Engineer: The target is a DUF4267 domain-containing protein from Actinomycetes.

Target sequence: MAVRAATLAKLHGVTNIAGGLWPLIHMRSFEAVLGPKVDRWLVYTVSGLLVSIGAAQSASSADPAGVRQARRLGMGTALTLGAVDLVYALRRRISRVYLVDAAMEAGWLLAWAATSVDGLGSAKDSP

Starting minibinder, our first template: DWDYYPFFAFFSAFLLFLFSVEEEIEEELEEVLESGDEESEEEARELEILLIIVNVHKVLVFPIMMYIWKEYEEEEEEEEEEQ

Computed backbone of the complex, before any changes:
């Protein structure tokens, strides 16, 4: 249902904002949980982008077009973060706590997969 | 030297957001169940999925806050001993 997908978009968006704001507000606690960061400027850059993506998700209109954009942002972000978390945590290049984030990102992907966004005609019209 | 204050304020606000969203979902779920039609069953399932997501985040936020509280206490003790 489009209303429930709009709620998922808002929830995922606010969660992305929260995750990005964490190191921007308090890098020290972020490093305490997720491990020391050699290149903090990259953390700030990723964090700012994540906040921007989450804000776009949260601000999306509740109509099908708005929710589709939020879904694209959410799925793309979740896939990127989940893959990087999994690969580098398993290679022991980043904290193993990132495996928890990988699980959460997989959860977002599954939630979007389980939630219908399009009406019957929308999928047929897409190239 | 309370440089951990922004962290606790931020995570407290996020936790309040999660409780607020949970309440909204529970209210909507109650309304959906009272209507009783077949479309309401699918809506209830979707709302239950959202509720699970919210509760998982709540479960993760509390241990993080407790862990950082312990780090704050250890840091404060070290600063006092060095003075």
């Amino acid at each position: 249902m489009a209303v429930r997908a709009a709620t998922l978009a808002k929830l995922h968006g606010v969660t992305n904002i929260a995750g990005g704001l964490w190191p921007l507000i308090h890098m020290r606690s972020f490093e305490a949980v997720l491990g020391p960061k050699v290149d903090r400027w990259l953390v700030y850059t990723v964090s700012g982008l994540l906040v921007s993506i989450g804000a776009a998700q949260s601000a999306s209109s509740a109509d099908p077009a708005g929710v589709r954009q939020a879904r694209r942002l959410g799925m793309g972000t979740a896939l990127t973060l989940g893959a990087v978390d999994l690969v580098y945590a398993l290679r022991r290049r980043i904290s193993r706590v990132y495996l928890v984030d990988a699980a959460m990102e997989a959860g977002w992907l599954l939630a979007w997969a389980a939630t219908s966004v399009d009406g019957l005609g929308s999928a047929k019209d897409s190239p | 030297d309370w440089d951990y204050y922004p962290f606790f304020a931020f995570f407290s606000a996020f936790l309040l957001f999660l409780f607020s969203v949970e309440e909204e979902i529970e209210e909507e779920l109650e309304e959906v169940l009272e209507s009783g039609d077949e479309e309401s069953e699918e809506e209830a399932r979707e709302l239950e999925i959202l509720l699970i997501i919210v509760n998982v985040h709540k479960v993760l936020v509390f241990p993080i806050m407790m862990y950082i509280w312990k780090e704050y206490e250890e840091e404060e003790e070290e600063e006092e001993e060095e003075q």

Analyst: All structures and changes in binding here are computed, not measured.

Engineer: Binder F7 rests against target W22, H26 and S29. Judge F7->D: does binding drop?

Analyst: Yes, predicted binding drops sharply, and the binder cannot be placed reliably. A small, charged side chain probably cannot replace a ring against these aromatic residues.

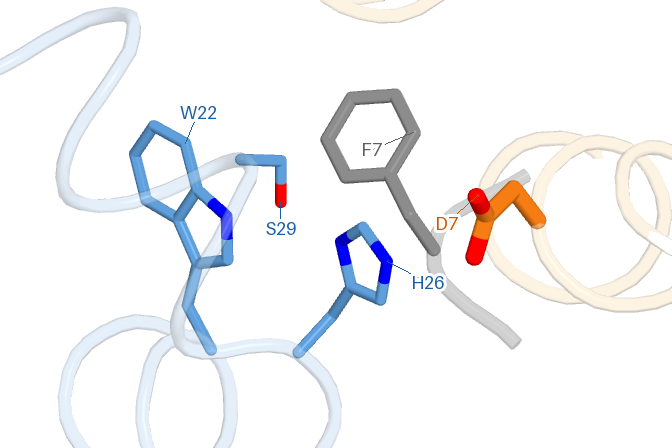
F7->D overlaid on the earlier pose near target W22, H26 and S29, with the old side chain gray, the new orange and target residues blue. Here and below, any dashes link polar atoms that lie close in one sampled model; some don't hold up in repeat predictions, and the text doesn't count them.

Engineer: Binder D3 hydrogen-bonds to target H26 and pairs with target R28, while binder L47 touches target R4. Is my colleague right that D3->S/L47->R binds more poorly?

Analyst: Yes, by prediction. Serine keeps the hydrogen bond but loses the salt bridge, and the new arginine only grazes target R4. Either the lost pairing or the added positive charge could be responsible.

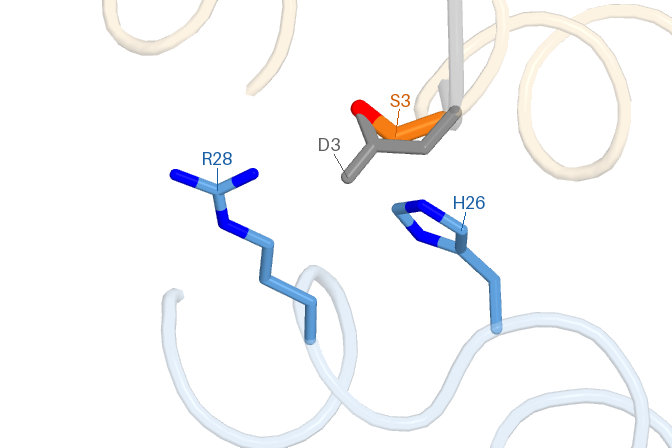
D3->S beside target H26 and R28.

Engineer: Binder F11 touches target W22, L50 touches target T7 and L8, and F19 has no lasting contact. Does F11->M/F19->K/L50->I improve or worsen binding?

Analyst: It improves predicted binding and becomes the template. Methionine keeps target W22, isoleucine brushes target R4 and L11, and lysine stays clear. Binder D3, F14 and E46 gain contacts with target H26, T15 and S116, respectively. The helices may settle better, but no single replacement can be credited.

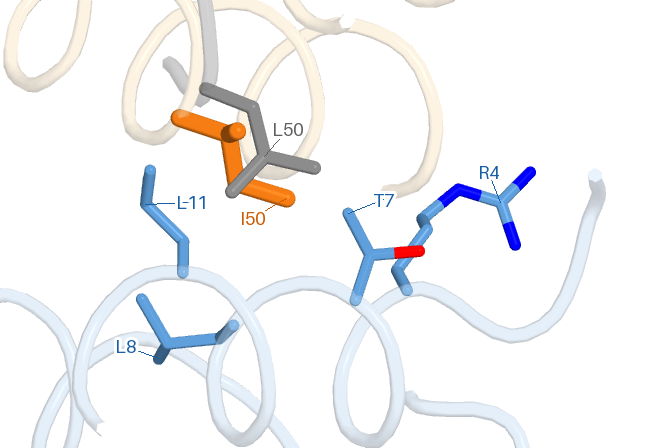
L50->I among target R4, T7, L8 and L11.

Engineer: Binder E43 forms a salt bridge with target R4, L47 lies against that arginine, and I64 meets target W22. Is E43->N/L47->D/I64->L favourable?

Analyst: No, the prediction is strongly unfavourable, with no dependable binding arrangement. Removing a charge pair and a hydrophobic contact around target R4 may explain it, though I64->L could contribute.

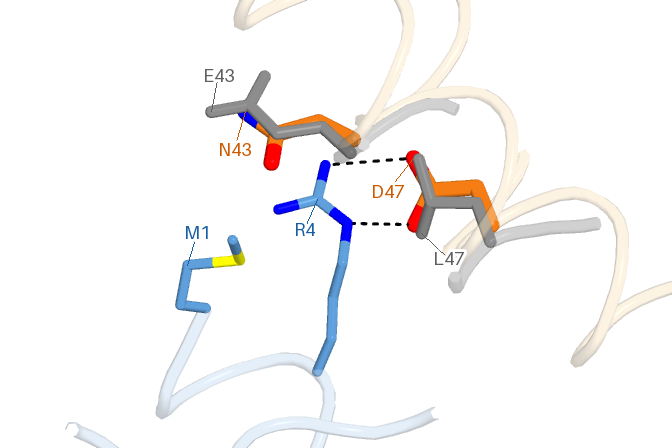
E43->N/L47->D near target M1 and R4.

Engineer: Binder F10 sits among target A18, L21, W22 and I25, and L47 still meets target R4. Does binding drop with F10->L/L47->Y?

Analyst: No, predicted binding climbs, and both replacements enter the template. Each keeps its partners, while binder P6 reaches target I25 and binder F17 reaches target K10. Leucine may fit the hydrophobic patch more easily, or tyrosine may offer the arginine a broader face.

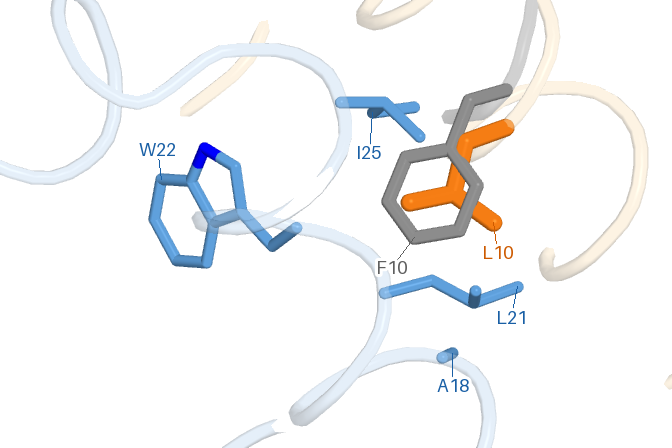
F10->L among target A18, L21, W22 and I25.

Engineer: Binder L10 now fills that patch, F14 covers target V14, T15 and A18, and E43 pairs with target R4. Is L10->I/F14->E/E43->D weaker, as my colleague thinks?

Analyst: Yes, far weaker in the prediction, which finds no convincing complex. I suspect the charge placed on a largely nonpolar surface at binder position 14, but the other replacements also alter contacting side chains.

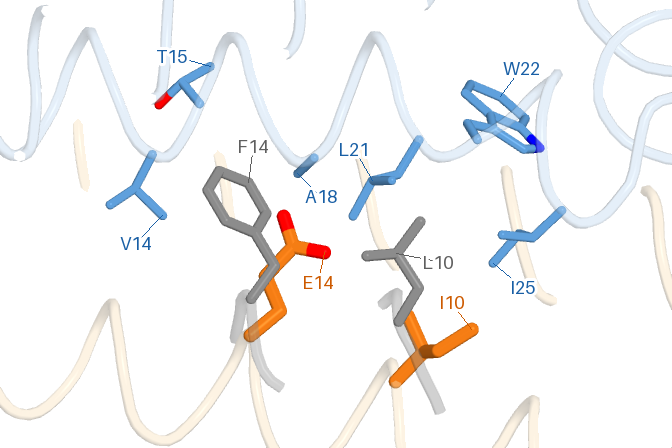
L10->I/F14->E overlaid on the earlier pose near target V14, T15, A18, L21, W22 and I25.

Engineer: Binder F17 spans target K10, L11 and V14. Does F17->L help or hurt?

Analyst: It hurts predicted binding badly. Leucine retains only target V14, and binder L10 loses target A18. A new hydrogen bond from binder E46 to target S116 does not compensate. The position seems to need the ring's reach as well as hydrophobicity.

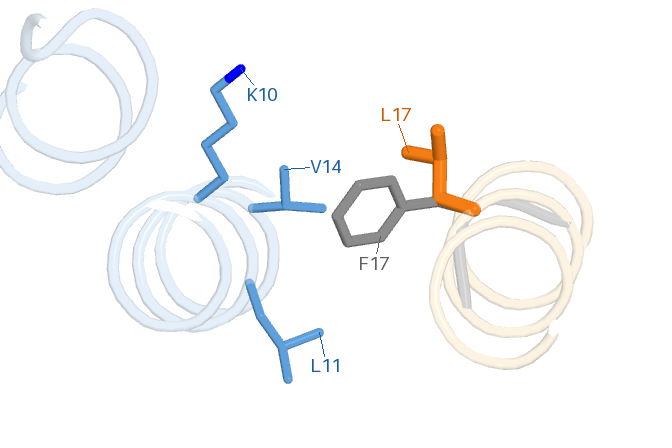
F17->L beside target K10, L11 and V14.

Engineer: Binder L18 grazes target L11, E46 pairs with target R4, and L60 touches target V100 and M104. Is L18->F/E46->P/L60->F favourable?

Analyst: No, it is predicted to be much worse. Binder F18 and V21 now touch target L11, which binder I53 loses, and F60 keeps its partners. Both salt bridges to target R4, from binder positions 43 and 46, vanish. Proline may distort the helix besides removing a charge.

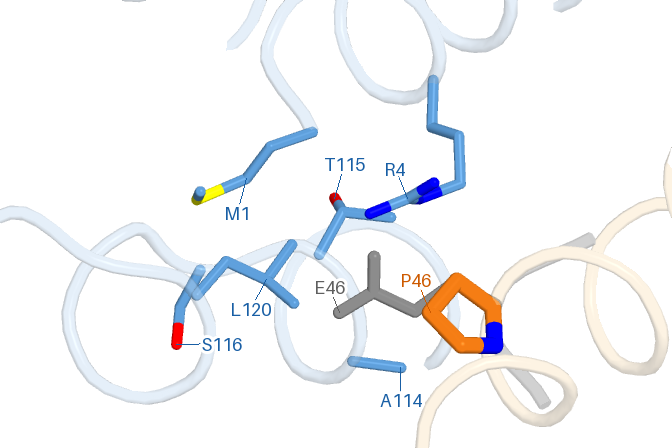
E46->P near target M1, R4, A114, T115, S116 and L120.

Engineer: Binder E71 makes no consistent target contact. Judge E71->I: does binding fall?

Analyst: No, predicted binding rises, so the template takes it. Isoleucine only skims target A32. A nonpolar residue may suit this edge better than an acid, though so light a contact explains little.

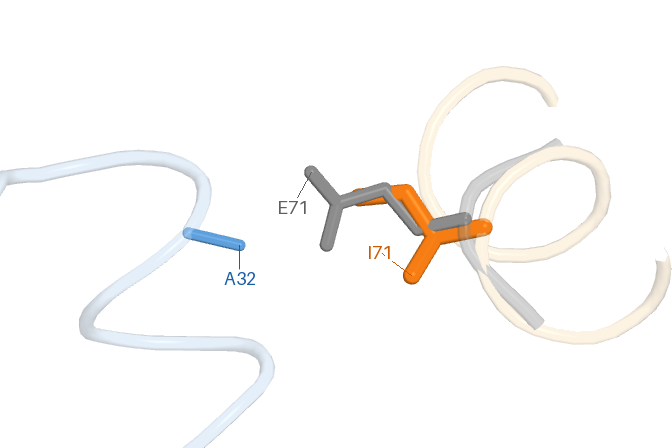
E71->I beside target A32.

Engineer: Binder F14 covers target V14, T15 and A18, and E42 brushes target S116. My colleague expects F14->W/E42->K to bind more poorly. Do you?

Analyst: Yes, the prediction agrees. Lysine still brushes target S116, but tryptophan loses target V14, and binder H57 loses target T15. The larger ring may crowd its neighbours, although the charge reversal could also matter.

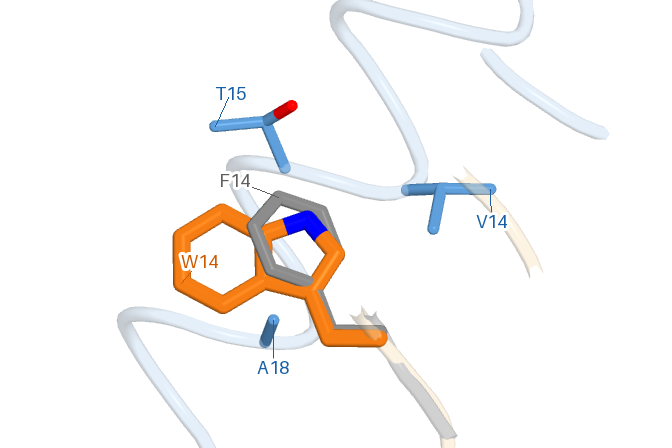
F14->W beside target V14, T15 and A18.

Engineer: Binder E46 pairs with target R4, touches T115 and hydrogen-bonds to S116, which binder E42 skims. Does E42->M/E46->R improve or worsen binding?

Analyst: It worsens predicted binding. Methionine makes no lasting contact, and arginine gives up the hydrogen bonds and sits close to target R4. Turning attraction into repulsion is the likely cost.

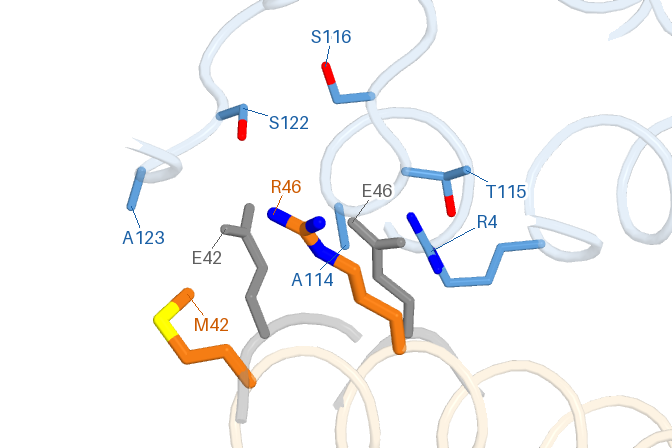
E42->M/E46->R near target R4, A114, T115, S116, S122 and A123.

Engineer: Binder F7 meets target W22, H26 and S29, and F17 meets target K10, L11 and V14. Is F7->N/F17->Q favourable?

Analyst: No, predicted binding falls steeply, and the binder's placement becomes uncertain. Polar amides presumably cannot supply the broad nonpolar contact of two rings.

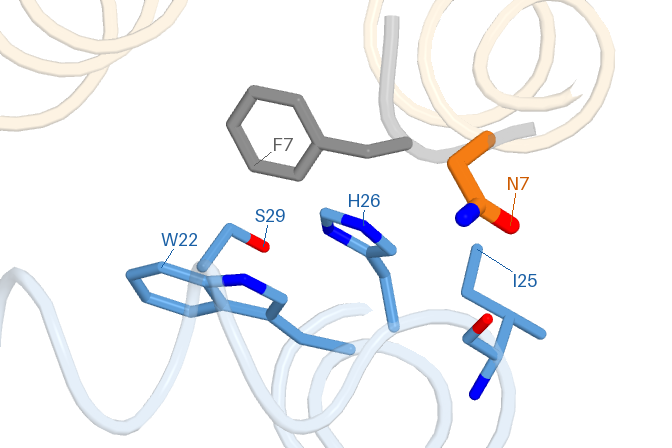
F7->N overlaid on the earlier pose near target W22, I25, H26 and S29.

Engineer: Binder D3 now just grazes target H26, I53 touches target L11 and W108, and W69 has no regular partner. Does binding drop with D3->E/I53->L/W69->Y?

Analyst: No, predicted binding holds steady, and the template stays. Glutamate rests against target H26, leucine keeps both partners, tyrosine stays clear, and binder L10 loses target A18. These conservative replacements may be individually mild or cancel out.

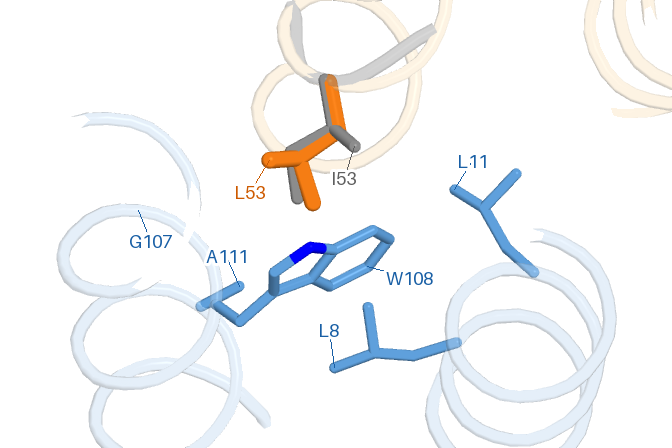
I53->L among target L8, L11, G107, W108 and A111.

Engineer: Binder F17 spans target K10, L11 and V14, E42 skims target S116, and E46 engages target R4, T115 and S116. Is my colleague right that F17->Q/E42->D/E46->M is weaker?

Analyst: Yes, much weaker by prediction. Glutamine retains only target V14, aspartate loses touch, and binder I50 shifts from target R4 to L8. Methionine reaches target R4 and T115 without the salt bridge or hydrogen bonds. Losing both the ring and those polar links probably adds up.

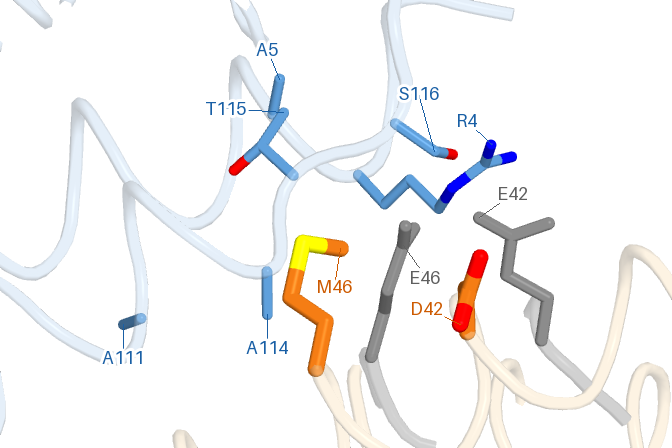
E42->D/E46->M near target R4, A5, A111, A114, T115 and S116.

Engineer: Binder D1 has no stable contact, and I53 touches target L11 and W108. Does D1->S/I53->L help or hurt?

Analyst: It helps predicted binding, giving a new template. Serine stays clear, leucine holds only target W108, and binder D3 settles against target H26. These contacts hardly explain the gain, and since I53->L also appeared in a neutral candidate, I cannot credit it alone.

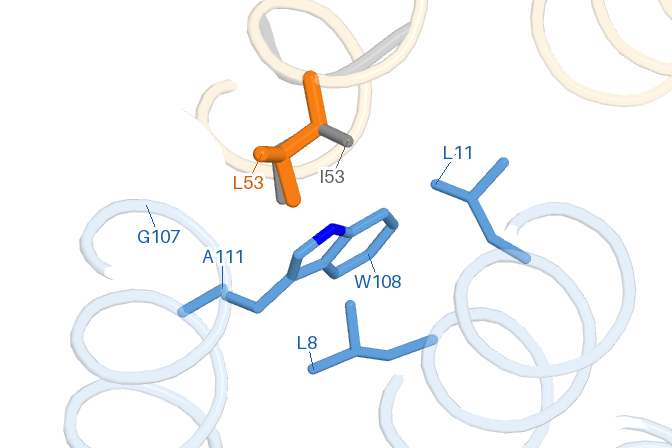
I53->L with target L8, L11, G107, W108 and A111.

Engineer: Binder F17 covers target K10, L11 and V14, and I68 touches target S29 and V33. Is F17->V/I68->H favourable?

Analyst: No, the predicted loss is large. Valine keeps only target V14, histidine only target S29, and binder Y67 loses target A32 and V33. Binder L53 gains target G107, but two separate hydrophobic patches appear to loosen.

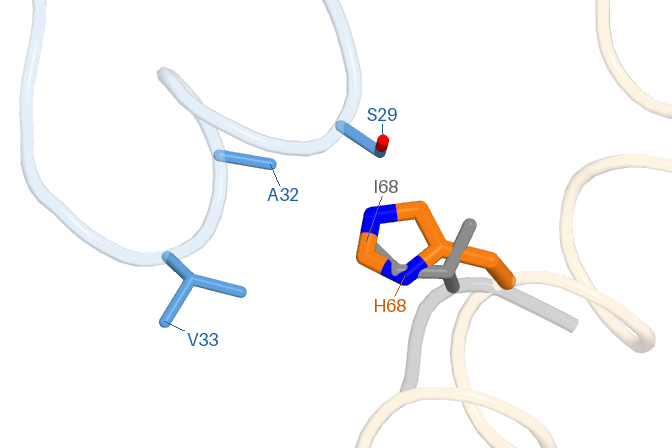
I68->H beside target S29, A32 and V33.

Engineer: Binder E75 forms a salt bridge with target R28. Judge E75->K: does binding drop?

Analyst: No, predicted binding is about the same, so the template stands. Lysine brings a like charge near target R28 without evident cost. Perhaps this pairing is exposed to water and contributes little.

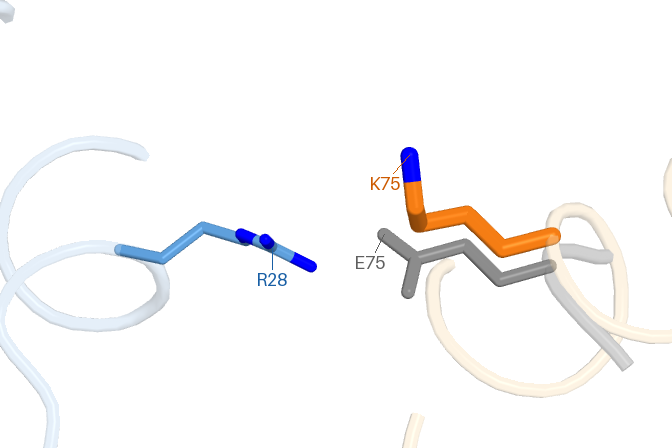
E75->K beside target R28.

Engineer: Binder L10 meets target A18, L21, W22 and I25, and H57 meets target T15, M104 and W108. Does L10->F/H57->K bind more poorly, as my colleague believes?

Analyst: Yes, far more poorly in the prediction. Phenylalanine keeps all its partners, but lysine holds only target M104. Binder M11 loses target W22, while binder L53 gains target G107. Earlier templates accommodated F10, so I suspect lysine, which replaces a ring bridging two target segments with a flexible charge.

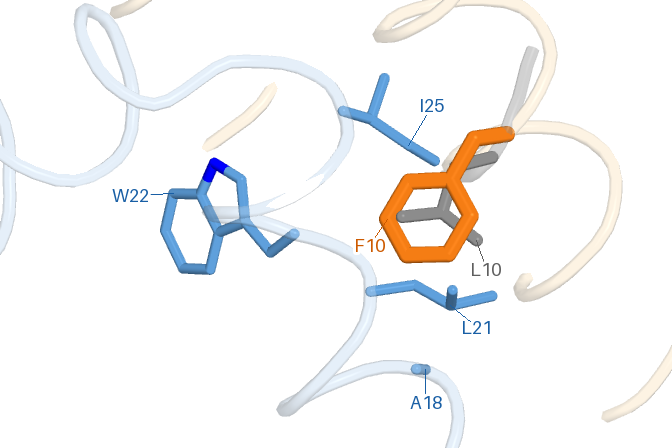
L10->F among target A18, L21, W22 and I25.

Engineer: Binder D3 hydrogen-bonds to target H26 and pairs with target R28, and F14 covers target V14, T15 and A18. Does D3->A/F14->S improve or worsen binding?

Analyst: It greatly worsens predicted binding, leaving no trustworthy arrangement. Alanine cannot pair with arginine, and serine is probably too small to cover the ring's patch.

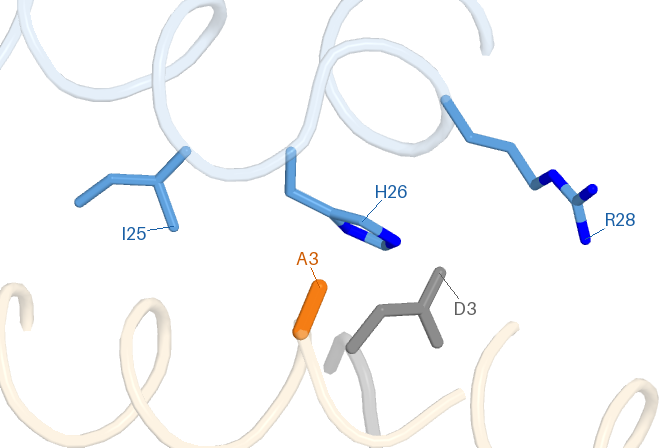
D3->A near target I25, H26 and R28.

Engineer: Which design comes out best overall?

Analyst: The template carrying D1->S/F10->L/F11->M/F19->K/L47->Y/L50->I/I53->L/E71->I. It is predicted to bind far better than the start, and its interface is modelled with confidence.

Its sequence: SWDYYPFFALMSAFLLFLKSVEEEIEEELEEVLESGDEESEEEAREYEIILILVNVHKVLVFPIMMYIWKIYEEEEEEEEEEQ

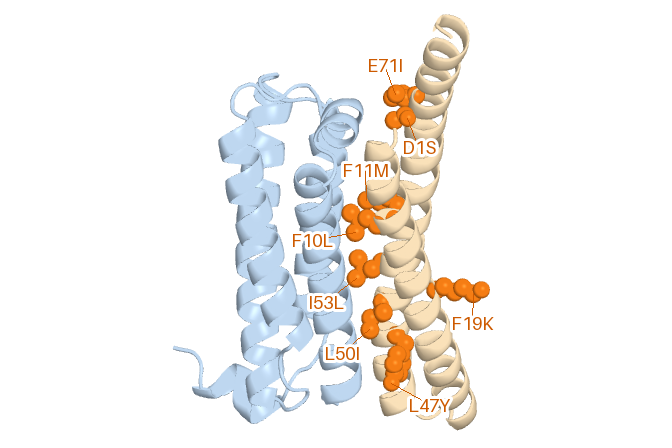
The final complex, with the target pale blue, the binder pale orange and side chains that differ from the start as orange spheres.

Engineer: What does this target want from a binder?

Analyst: The predictions favor a long, mostly hydrophobic face across two helices. On the first, the clearest needs are binder F7 against target W22 and H26, and binder F17 across target K10, L11 and V14. Binder F14 also appears important, with L10 and M11 filling in near target W22.

On the second, they favor keeping binder H57 between target T15, M104 and W108, and nonpolar residues at binder positions 68 and 71 near target V33 and A32. Target R4 appears to want binder acids E43 and E46, with Y47 alongside. Near target R28, binder D3 seems worth retaining, whereas E75 tolerates charge reversal.

Avoid small or polar substitutes for binder phenylalanines 7, 14 and 17, even leucine at 17, positive charges beside target R4, and proline at binder position 46. Most of these preferences come from combined replacements, so they are less certain than those at binder positions 7, 17, 71 and 75.